# Edits to a minibinder against D-aminoacyl-tRNA deacylase

The target was D-aminoacyl-tRNA deacylase from Marinobacter nauticus.

Target sequence: MKGLIQRVSEASVAVDGETIARIGPGLLLLLGVERNDTLNEAKELCRKVLSYRVFPDEQGRMNVNVQAAGGSLLVVPQFTLAADTSSGTRPGFSLAAAPELANRLYGDFVAEASGLLGAGRVGTGEFGADMKVALINDGPVTFMLESGQRGSCTKM

Starting binder: GLSIAEILEELLKLFALITRINPGKEVEMSFNAGDPDREPEVMYKAISEGNYEKVMGDPEASEEDKKEFEAMFLSAKAKYEEWKKEQQQ

Folding the sequences together gives this model.
């Protein structure tokens, strides 16, 4: 399971012109569910995201995670993160989960995040909708995180 | 031909670049995780119809950032248009 995180001062999701979720300071997460993911991958990535130190301490160093910062998490499902361009599979995403599995594990991720961070600090998108996502980047701070591999991150 | 995965990766890199060069400014993107055949169009429109002018017209963005963005945008546009043509065949 993969997650692209961005530190934001605010972010929101709108569907059909209506805002369905909004957060203040925190993280926007684009979540990509992979074909072989299970609940364990969702829980592991969730813990990694919530513990990732991308908020400044009193000295301005990124030593604080979103929970310690009192921040919120906006979780948006995304297919692109699960794409495998190396195997050349066409059409579609050879590593991406089927929509039913992706939606189920998206829900499992949100439930885990809500349990750890508090439900009032977790916002969600709508799987299968054309989502308009607005954000104000607070940084810039952008990282790709993955379940399973310790230290697996890519600055973007 | 271009794969859908290649187009979506290019558009996602553009999204990341737009947010990197516009710190403290509102950025709007569009996604549809339930429909991979629609997601390239939804993302491309968000970049081409709003974000392009925001980046290129921003007096606070460096010339180097604008040059990097424009080069990546034109590459993604060419690939998107090629991919879209292939979907109509």
């Amino acid at each position: 399971m993969k997650g692209l995180i961005q530190r934001v001062s605010e972010a929101s999701v709108a569907v059909d012109g209506e805002t369905i979720a909004r957060i203040g300071p925190g993280l926007l997460l684009l979540l990509g569910v992979e074909r072989n993911d299970t609940l364990n991958e969702a829980k592991e990535l969730c813990r990694k995201v919530l513990s990732y130190r991308v908020f400044p301490d009193e000295q301005g160093r990124m030593n604080v995670n979103v929970q310690a910062a009192g921040g919120s998490l906006l979780v948006v499902p995304q297919f692109t993160l699960a794409a495998d361009t190396s195997s050349g599979t066409r059409p579609g995403f050879s590593l991406a989960a089927a929509p039913e599995l992706a939606n189920r594990l998206y829900g499992d991720f949100v439930a885990e995040a809500s349990g750890l961070l508090g439900a009032g600090r977790v916002g969600t998108g709508e799987f299968g909708a054309d989502m308009k996502v607005a954000l104000i980047n607070d940084g810039p701070v952008t990282f790709m995180l993955e379940s399973g591999q310790r230290g697996s991150c890519t600055k973007m | 031909g271009l794969s859908i995965a290649e187009i979506l990766e290019e558009l996602l890199k553009l999204f990341a670049l737009i947010t990197r060069i516009n710190p403290g400014k509102e950025v709007e993107m569009s996604f549809n995780a339930g429909d991979p055949d629609r997601e390239p169009e939804v993302m491309y429109k968000a970049i081409s119809e709003g974000n392009y002018e925001k980046v290129m017209g921003d007096p606070e963005a460096s010339e180097e950032d604008k040059k990097e963005f424009e080069a990546m945008f034109l590459s993604a546009k060419a690939k998107y248009e090629e991919w879209k043509k292939e979907q109509q065949q």

All structures and changes in binding were computed, and none was checked by experiment.

## N32S and D35K

The starting binder was the first template, the best design so far. Its loop residue Asn32 touched target Ala129 and hydrogen-bonded to Asp130, while binder Asp35 had no steady contact. Given N32S and D35K, the design was expected to roughly equal the template in binding, and neither edit was kept. Ser32 preserved the hydrogen bond and Lys35 bonded to the backbone of target Gly128, but packing lost elsewhere may have offset this gain.

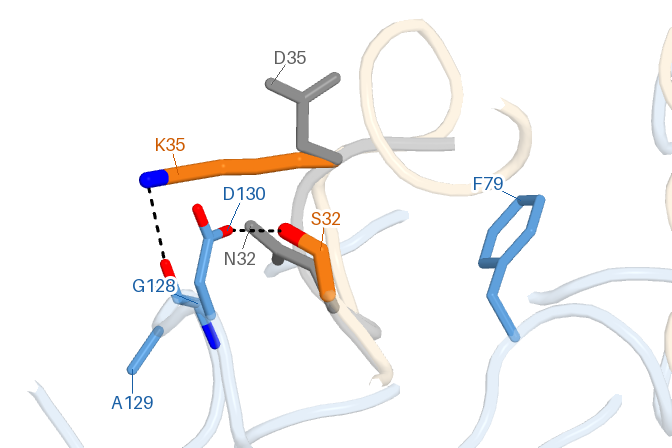
N32S and D35K near target Gly128, Ala129 and Asp130, with old side chains gray, new ones orange and target residues blue. Throughout, dashed lines are the polar contacts of just the one model drawn; the discussion ignores those that don't recur across predictions.

## F15Y and P23N

Phe15, in the binder's first helix, lay against target Gln6, Leu30 and Leu135, and binder Pro23 grazed target Asn137, Gly139 and Pro140. The binder bearing F15Y and P23N was predicted to stick better and became the template. Tyr15 retained the aromatic packing, reached target Leu4 and hydrogen-bonded to Gln6, while Asn23 bonded to the Gly139 backbone. Either new polar group could have contributed.

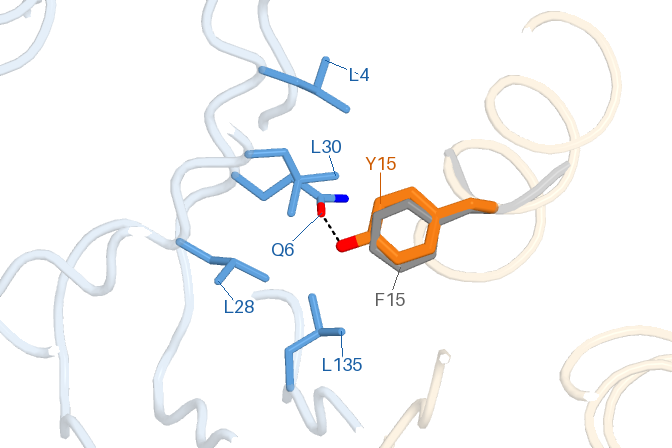
F15Y among target Leu4, Gln6, Leu28, Leu30 and Leu135.

## I4K, R20E and D35V

Binder Ile4 had no steady contact, Arg20 rested on target Pro140, and Asp35 brushed target Phe79. The I4K, R20E and D35V variant was modelled as a far weaker binder and was dropped. It could not be placed reliably on the target, so no contacts explained the loss.

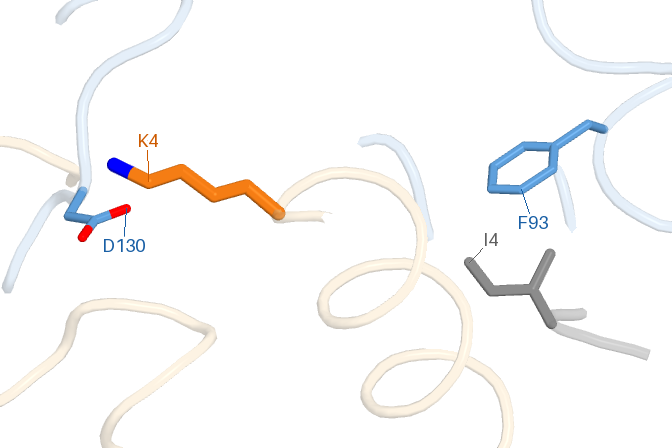
I4K laid onto the earlier design's pose, with target Phe93 and Asp130.

## E9R, E26L and G34N

Binder Glu9 lacked a stable partner, Glu26 touched target Ala134 near the like-charged Glu10, and Gly34 only skimmed the target. Given E9R, E26L and G34N, binding was expected to stay about level, and the template stood. Arg9 formed a salt bridge with target Asp84, Leu26 met target Ile136, and Asn34 lay against target Pro99, Phe127 and Gly128. These added contacts brought no evident benefit.

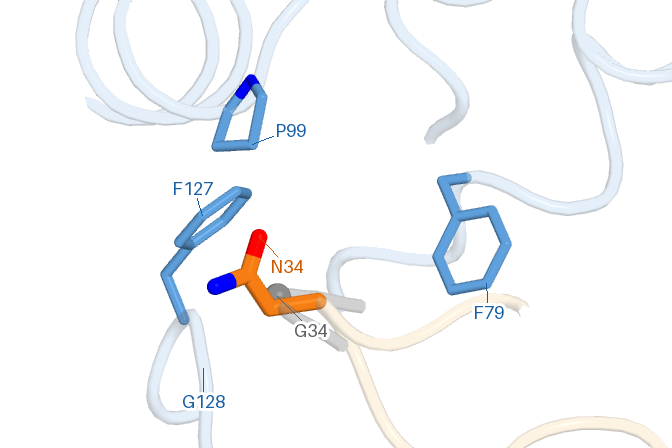
G34N beside target Phe79, Pro99, Phe127 and Gly128.

## E39I and M43H

In the binder's second helix, Glu39 hydrogen-bonded to target Gln78 and the Phe79 backbone, and Met43 grazed Gln78. The binder bearing E39I and M43H was predicted to stick far worse than the template and was discarded. Ile39 packed against target Phe79, Thr80 and Phe93, and His43 bonded to Gln78. Isoleucine's side chain cannot hydrogen-bond, which probably suited this loop's polar groups poorly, although the edits were not separated.

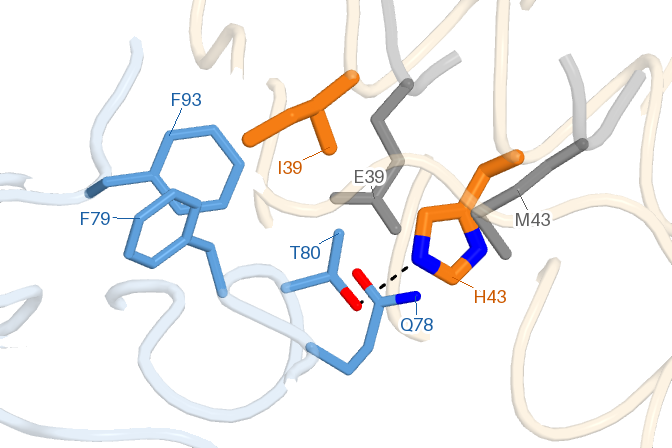
E39I and M43H near target Gln78, Phe79, Thr80 and Phe93.

## T19S and E39L

Binder Thr19 hydrogen-bonded to target Gln6 and Asn137 and touched Leu135, while Glu39 held target Gln78 and Phe79. The T19S and E39L variant was computed to be a much weaker binder, leaving the template unchanged. The binder shifted, Ser19 scarcely reached target Ile136 and Asn137, and Leu39 rested on target Thr80. Losing hydrogen bonds at both sites was a plausible cause.

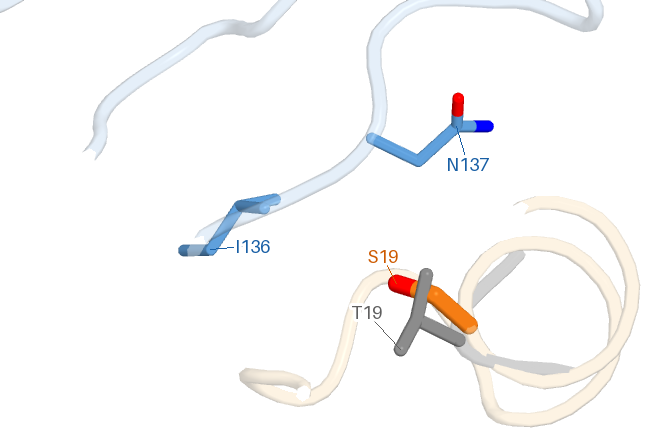
T19S near target Ile136 and Asn137, with the old binder laid onto the new pose.

## L2I, A16L and N32Y

Binder Leu2 and Ala16 made no lasting contact, whereas Asn32 engaged target Ala129 and Asp130. Given L2I, A16L and N32Y, the design was expected to surpass the template in binding and replaced it. Ile2 stayed off the interface, Leu16 reached target Leu4 and Met156, and Tyr32 lay across target Gly128 to Asp130. Binder Glu39 also gained a hydrogen bond to target Thr80. Added packing may have helped, but no single edit could be credited.

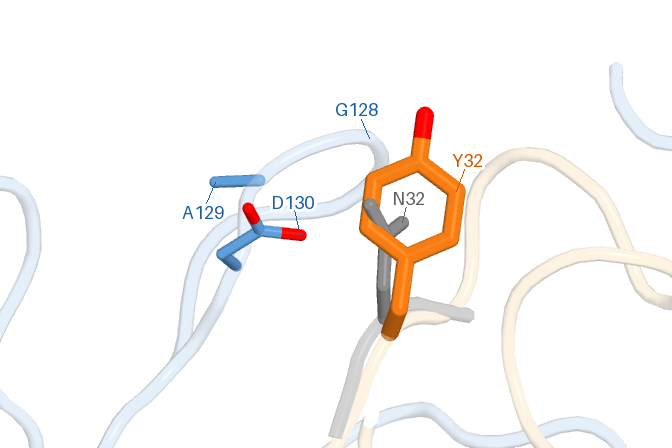
N32Y against target Gly128, Ala129 and Asp130.

## I4V and E26V

Binder Ile4 lightly touched target Phe93, and Glu26 still sat on target Ala134 near Glu10. The binder bearing I4V and E26V was predicted to stick far worse than the template and was set aside. No reliable binding arrangement emerged, leaving the cause unresolved.

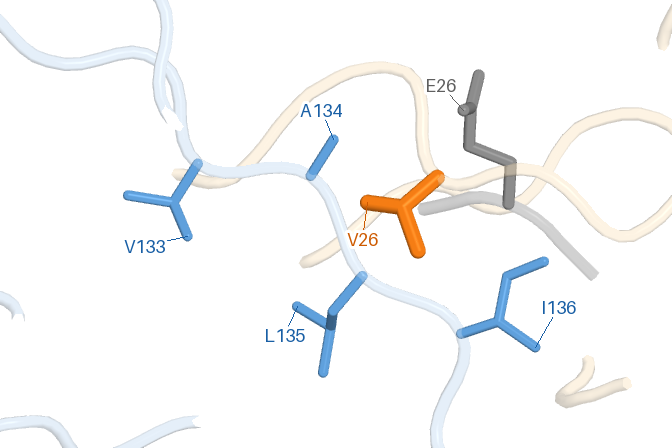
E26V with target Val133, Ala134, Leu135 and Ile136.

## E26V and P40A

The same edit of binder Glu26 was next paired with one at Pro40, a second-helix residue without steady target contact. The E26V and P40A variant was modelled as a stronger binder and became the template. Val26 packed against target Ile136, and Ala40 remained unengaged. Relief of charge repulsion may have helped, although the E26L design had removed that charge without gain, so Ala40 may also have mattered. The contrast with the preceding design cast suspicion on I4V.

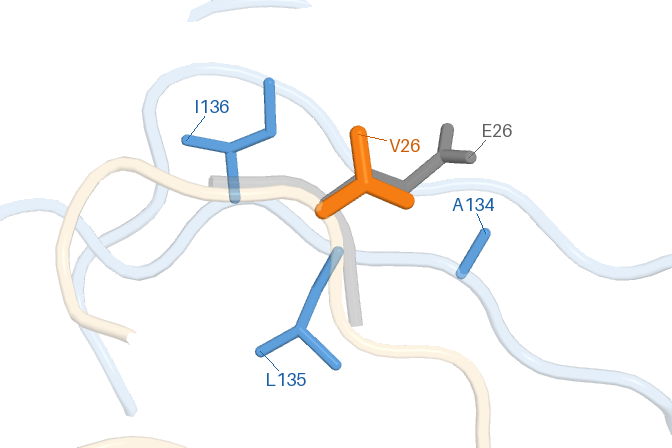
E26V beside target Ala134, Leu135 and Ile136.

## L8M and V27W

Binder Leu8 rested on target Thr80, and Val27, in the binder's strand, paired backbones with target Leu135. Given L8M and V27W, the design was expected to fall short of the template in binding and was not kept. Both new residues retained those contacts, but binder Tyr15 lost Leu135 and Asn23 lost a bond to target Asn137. The bulky tryptophan may have crowded its neighbors.

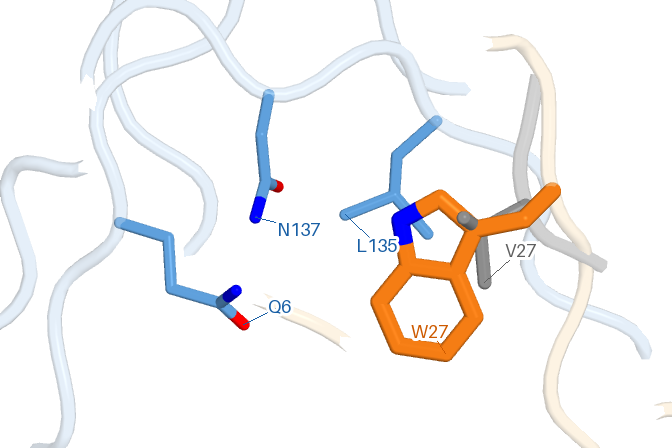
V27W near target Gln6, Leu135 and Asn137.

## L8K and E9I

Binder Leu8 contacted target Thr80, while Glu9 only brushed target Thr85. The binder bearing L8K and E9I was predicted to stick far worse, and the template was retained. Its position on the target was uncertain. A charge at the packed position 8 may have been costly, although E9I could have contributed.

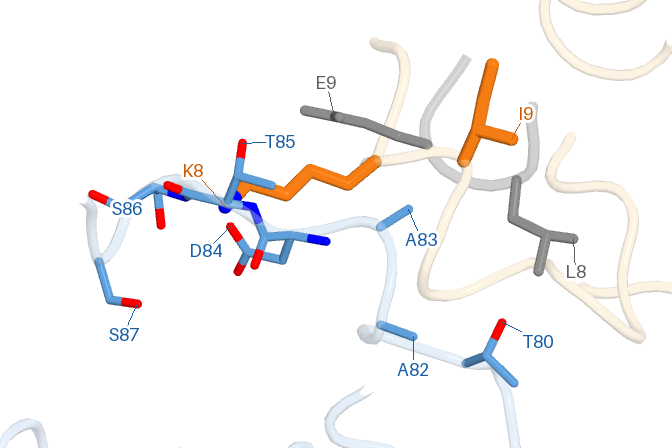
L8K and E9I laid onto the earlier design's pose, near target Thr80, Asp84 and Thr85.

## L16V and Y32Q

Binder Leu16 touched target Leu4, and Tyr32 covered target Gly128 to Asp130. The L16V and Y32Q variant was computed to differ little from the template in binding and was not adopted. Val16 hardly reached Leu4, while Gln32 hydrogen-bonded to the Gly128 backbone, perhaps compensating for reduced packing.

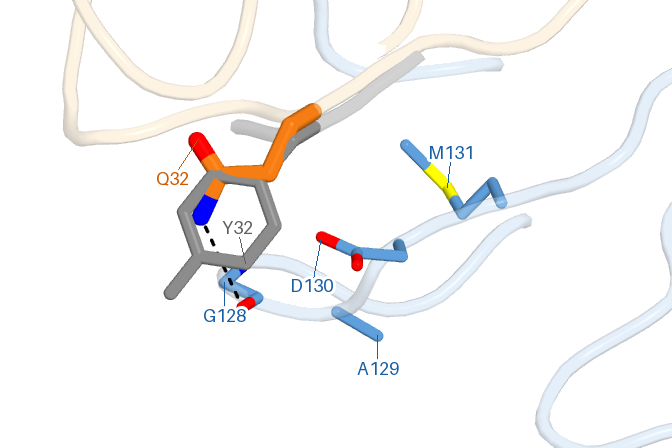
Y32Q beside target Gly128, Ala129, Asp130 and Met131.

## N23S, F31P and Y32D

Binder Asn23 bonded to target Asn137 and Gly139. Phe31 packed against target Leu30 and Val133 and paired backbones with Met131, and Tyr32 covered the adjoining target loop. Given N23S, F31P and Y32D, binding was expected to fall far below the template's, and the edits were dropped. Ser23 kept only the Gly139 bond. Pro31, lacking an amide hydrogen, lost the backbone pairing, and Asp32 left the loop, possibly repelled by target Asp130. Any of these could have contributed.

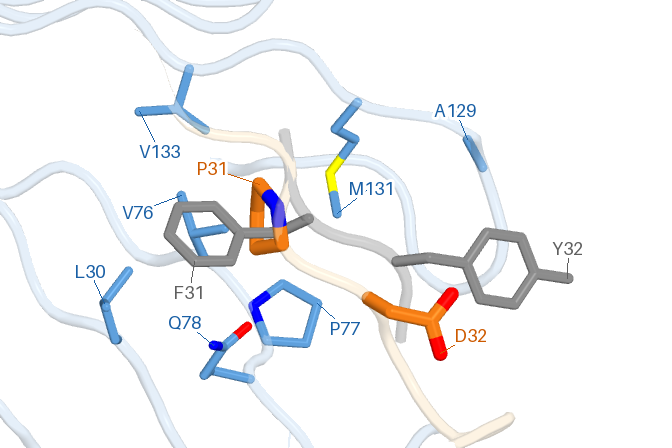
F31P and Y32D with target Leu30, Val76, Met131 and Val133.

## L16W and S30I

Binder Leu16 lay against target Leu4, and Ser30 hydrogen-bonded to target Lys132. The binder bearing L16W and S30I was predicted to stick worse than the template and was discarded. Trp16 touched target Leu4 and Met156, while Ile30 traded the hydrogen bond for contact with target Asp130. That nonpolar group beside a charge, or tryptophan's bulk, may have been unfavorable.

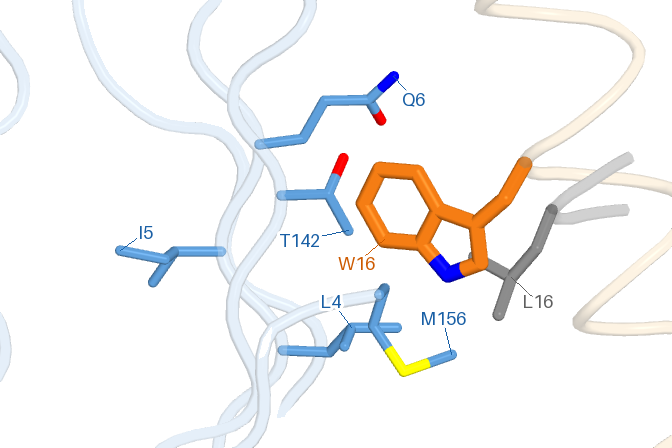
L16W near target Leu4, Thr142 and Met156.

## N23A and E39N

Binder Asn23 bonded to target Asn137 and Gly139, and Glu39 to target Thr80. The N23A and E39N variant was modelled as binding about as well as the template, which stood. Ala23 gave up its bonds and touched target Pro140, while Asn39 bonded to target Gln78 and Thr80. This suggested that position 39 needed hydrogen bonding more than charge.

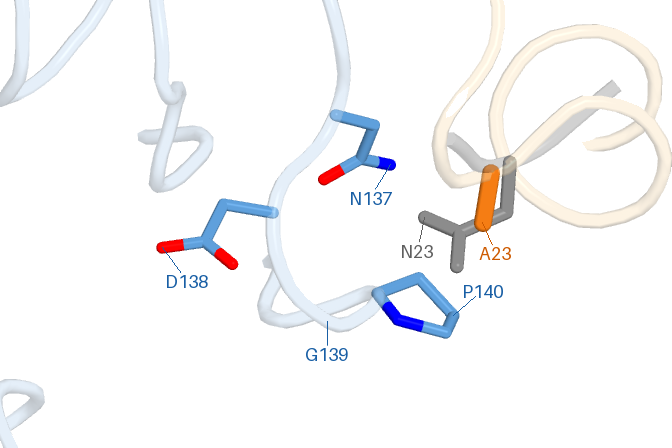
N23A beside target Asn137, Asp138, Gly139 and Pro140.

## The final design and what the predictions favored

The best design arose from E26V and P40A and also carried L2I, F15Y, A16L, P23N and N32Y. It was predicted to bind far better than the starting binder, with a confidently modelled interface.

Final binder: GISIAEILEELLKLYLLITRINNGKVVEMSFYAGDPDREAEVMYKAISEGNYEKVMGDPEASEEDKKEFEAMFLSAKAKYEEWKKEQQQ

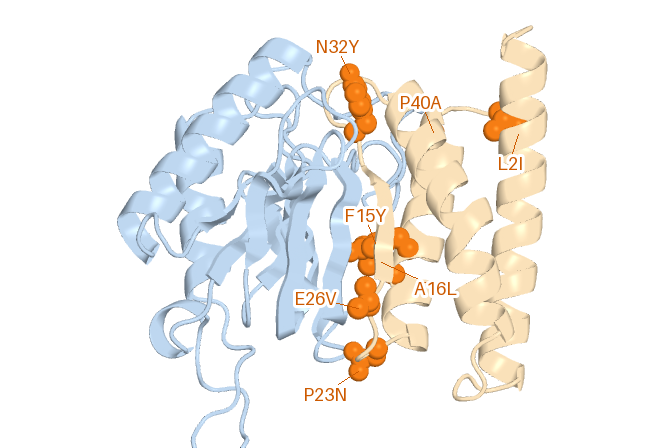
The final complex, with the target pale blue, the binder pale orange and side chains that differ from the start as orange spheres.

The predictions favored a binder whose Gly24, Val27, Met29 and Phe31 paired backbones with target Asn137, Leu135, Val133 and Met131, respectively, with Phe31 adding aromatic packing. On the first helix, they favored Tyr15 and Thr19 hydrogen-bonding to target Gln6, and moderately sized aliphatic residues at 8 and 16. The best design also set Val26 against target Ile136, Ser30 against target Lys132 and Arg38 against target Asp130. Binder position 39 appeared to need a polar side chain for target Gln78 to Thr80, whereas 23 and 32 tolerated several neutral residues.

Because edits came in groups, the liabilities remained inferences. The predictions argued against replacing binder Ile4, charge at 8, tryptophan at 16 or 27, proline in the pairing strand, an acid at 32 and nonpolar side chains at 39.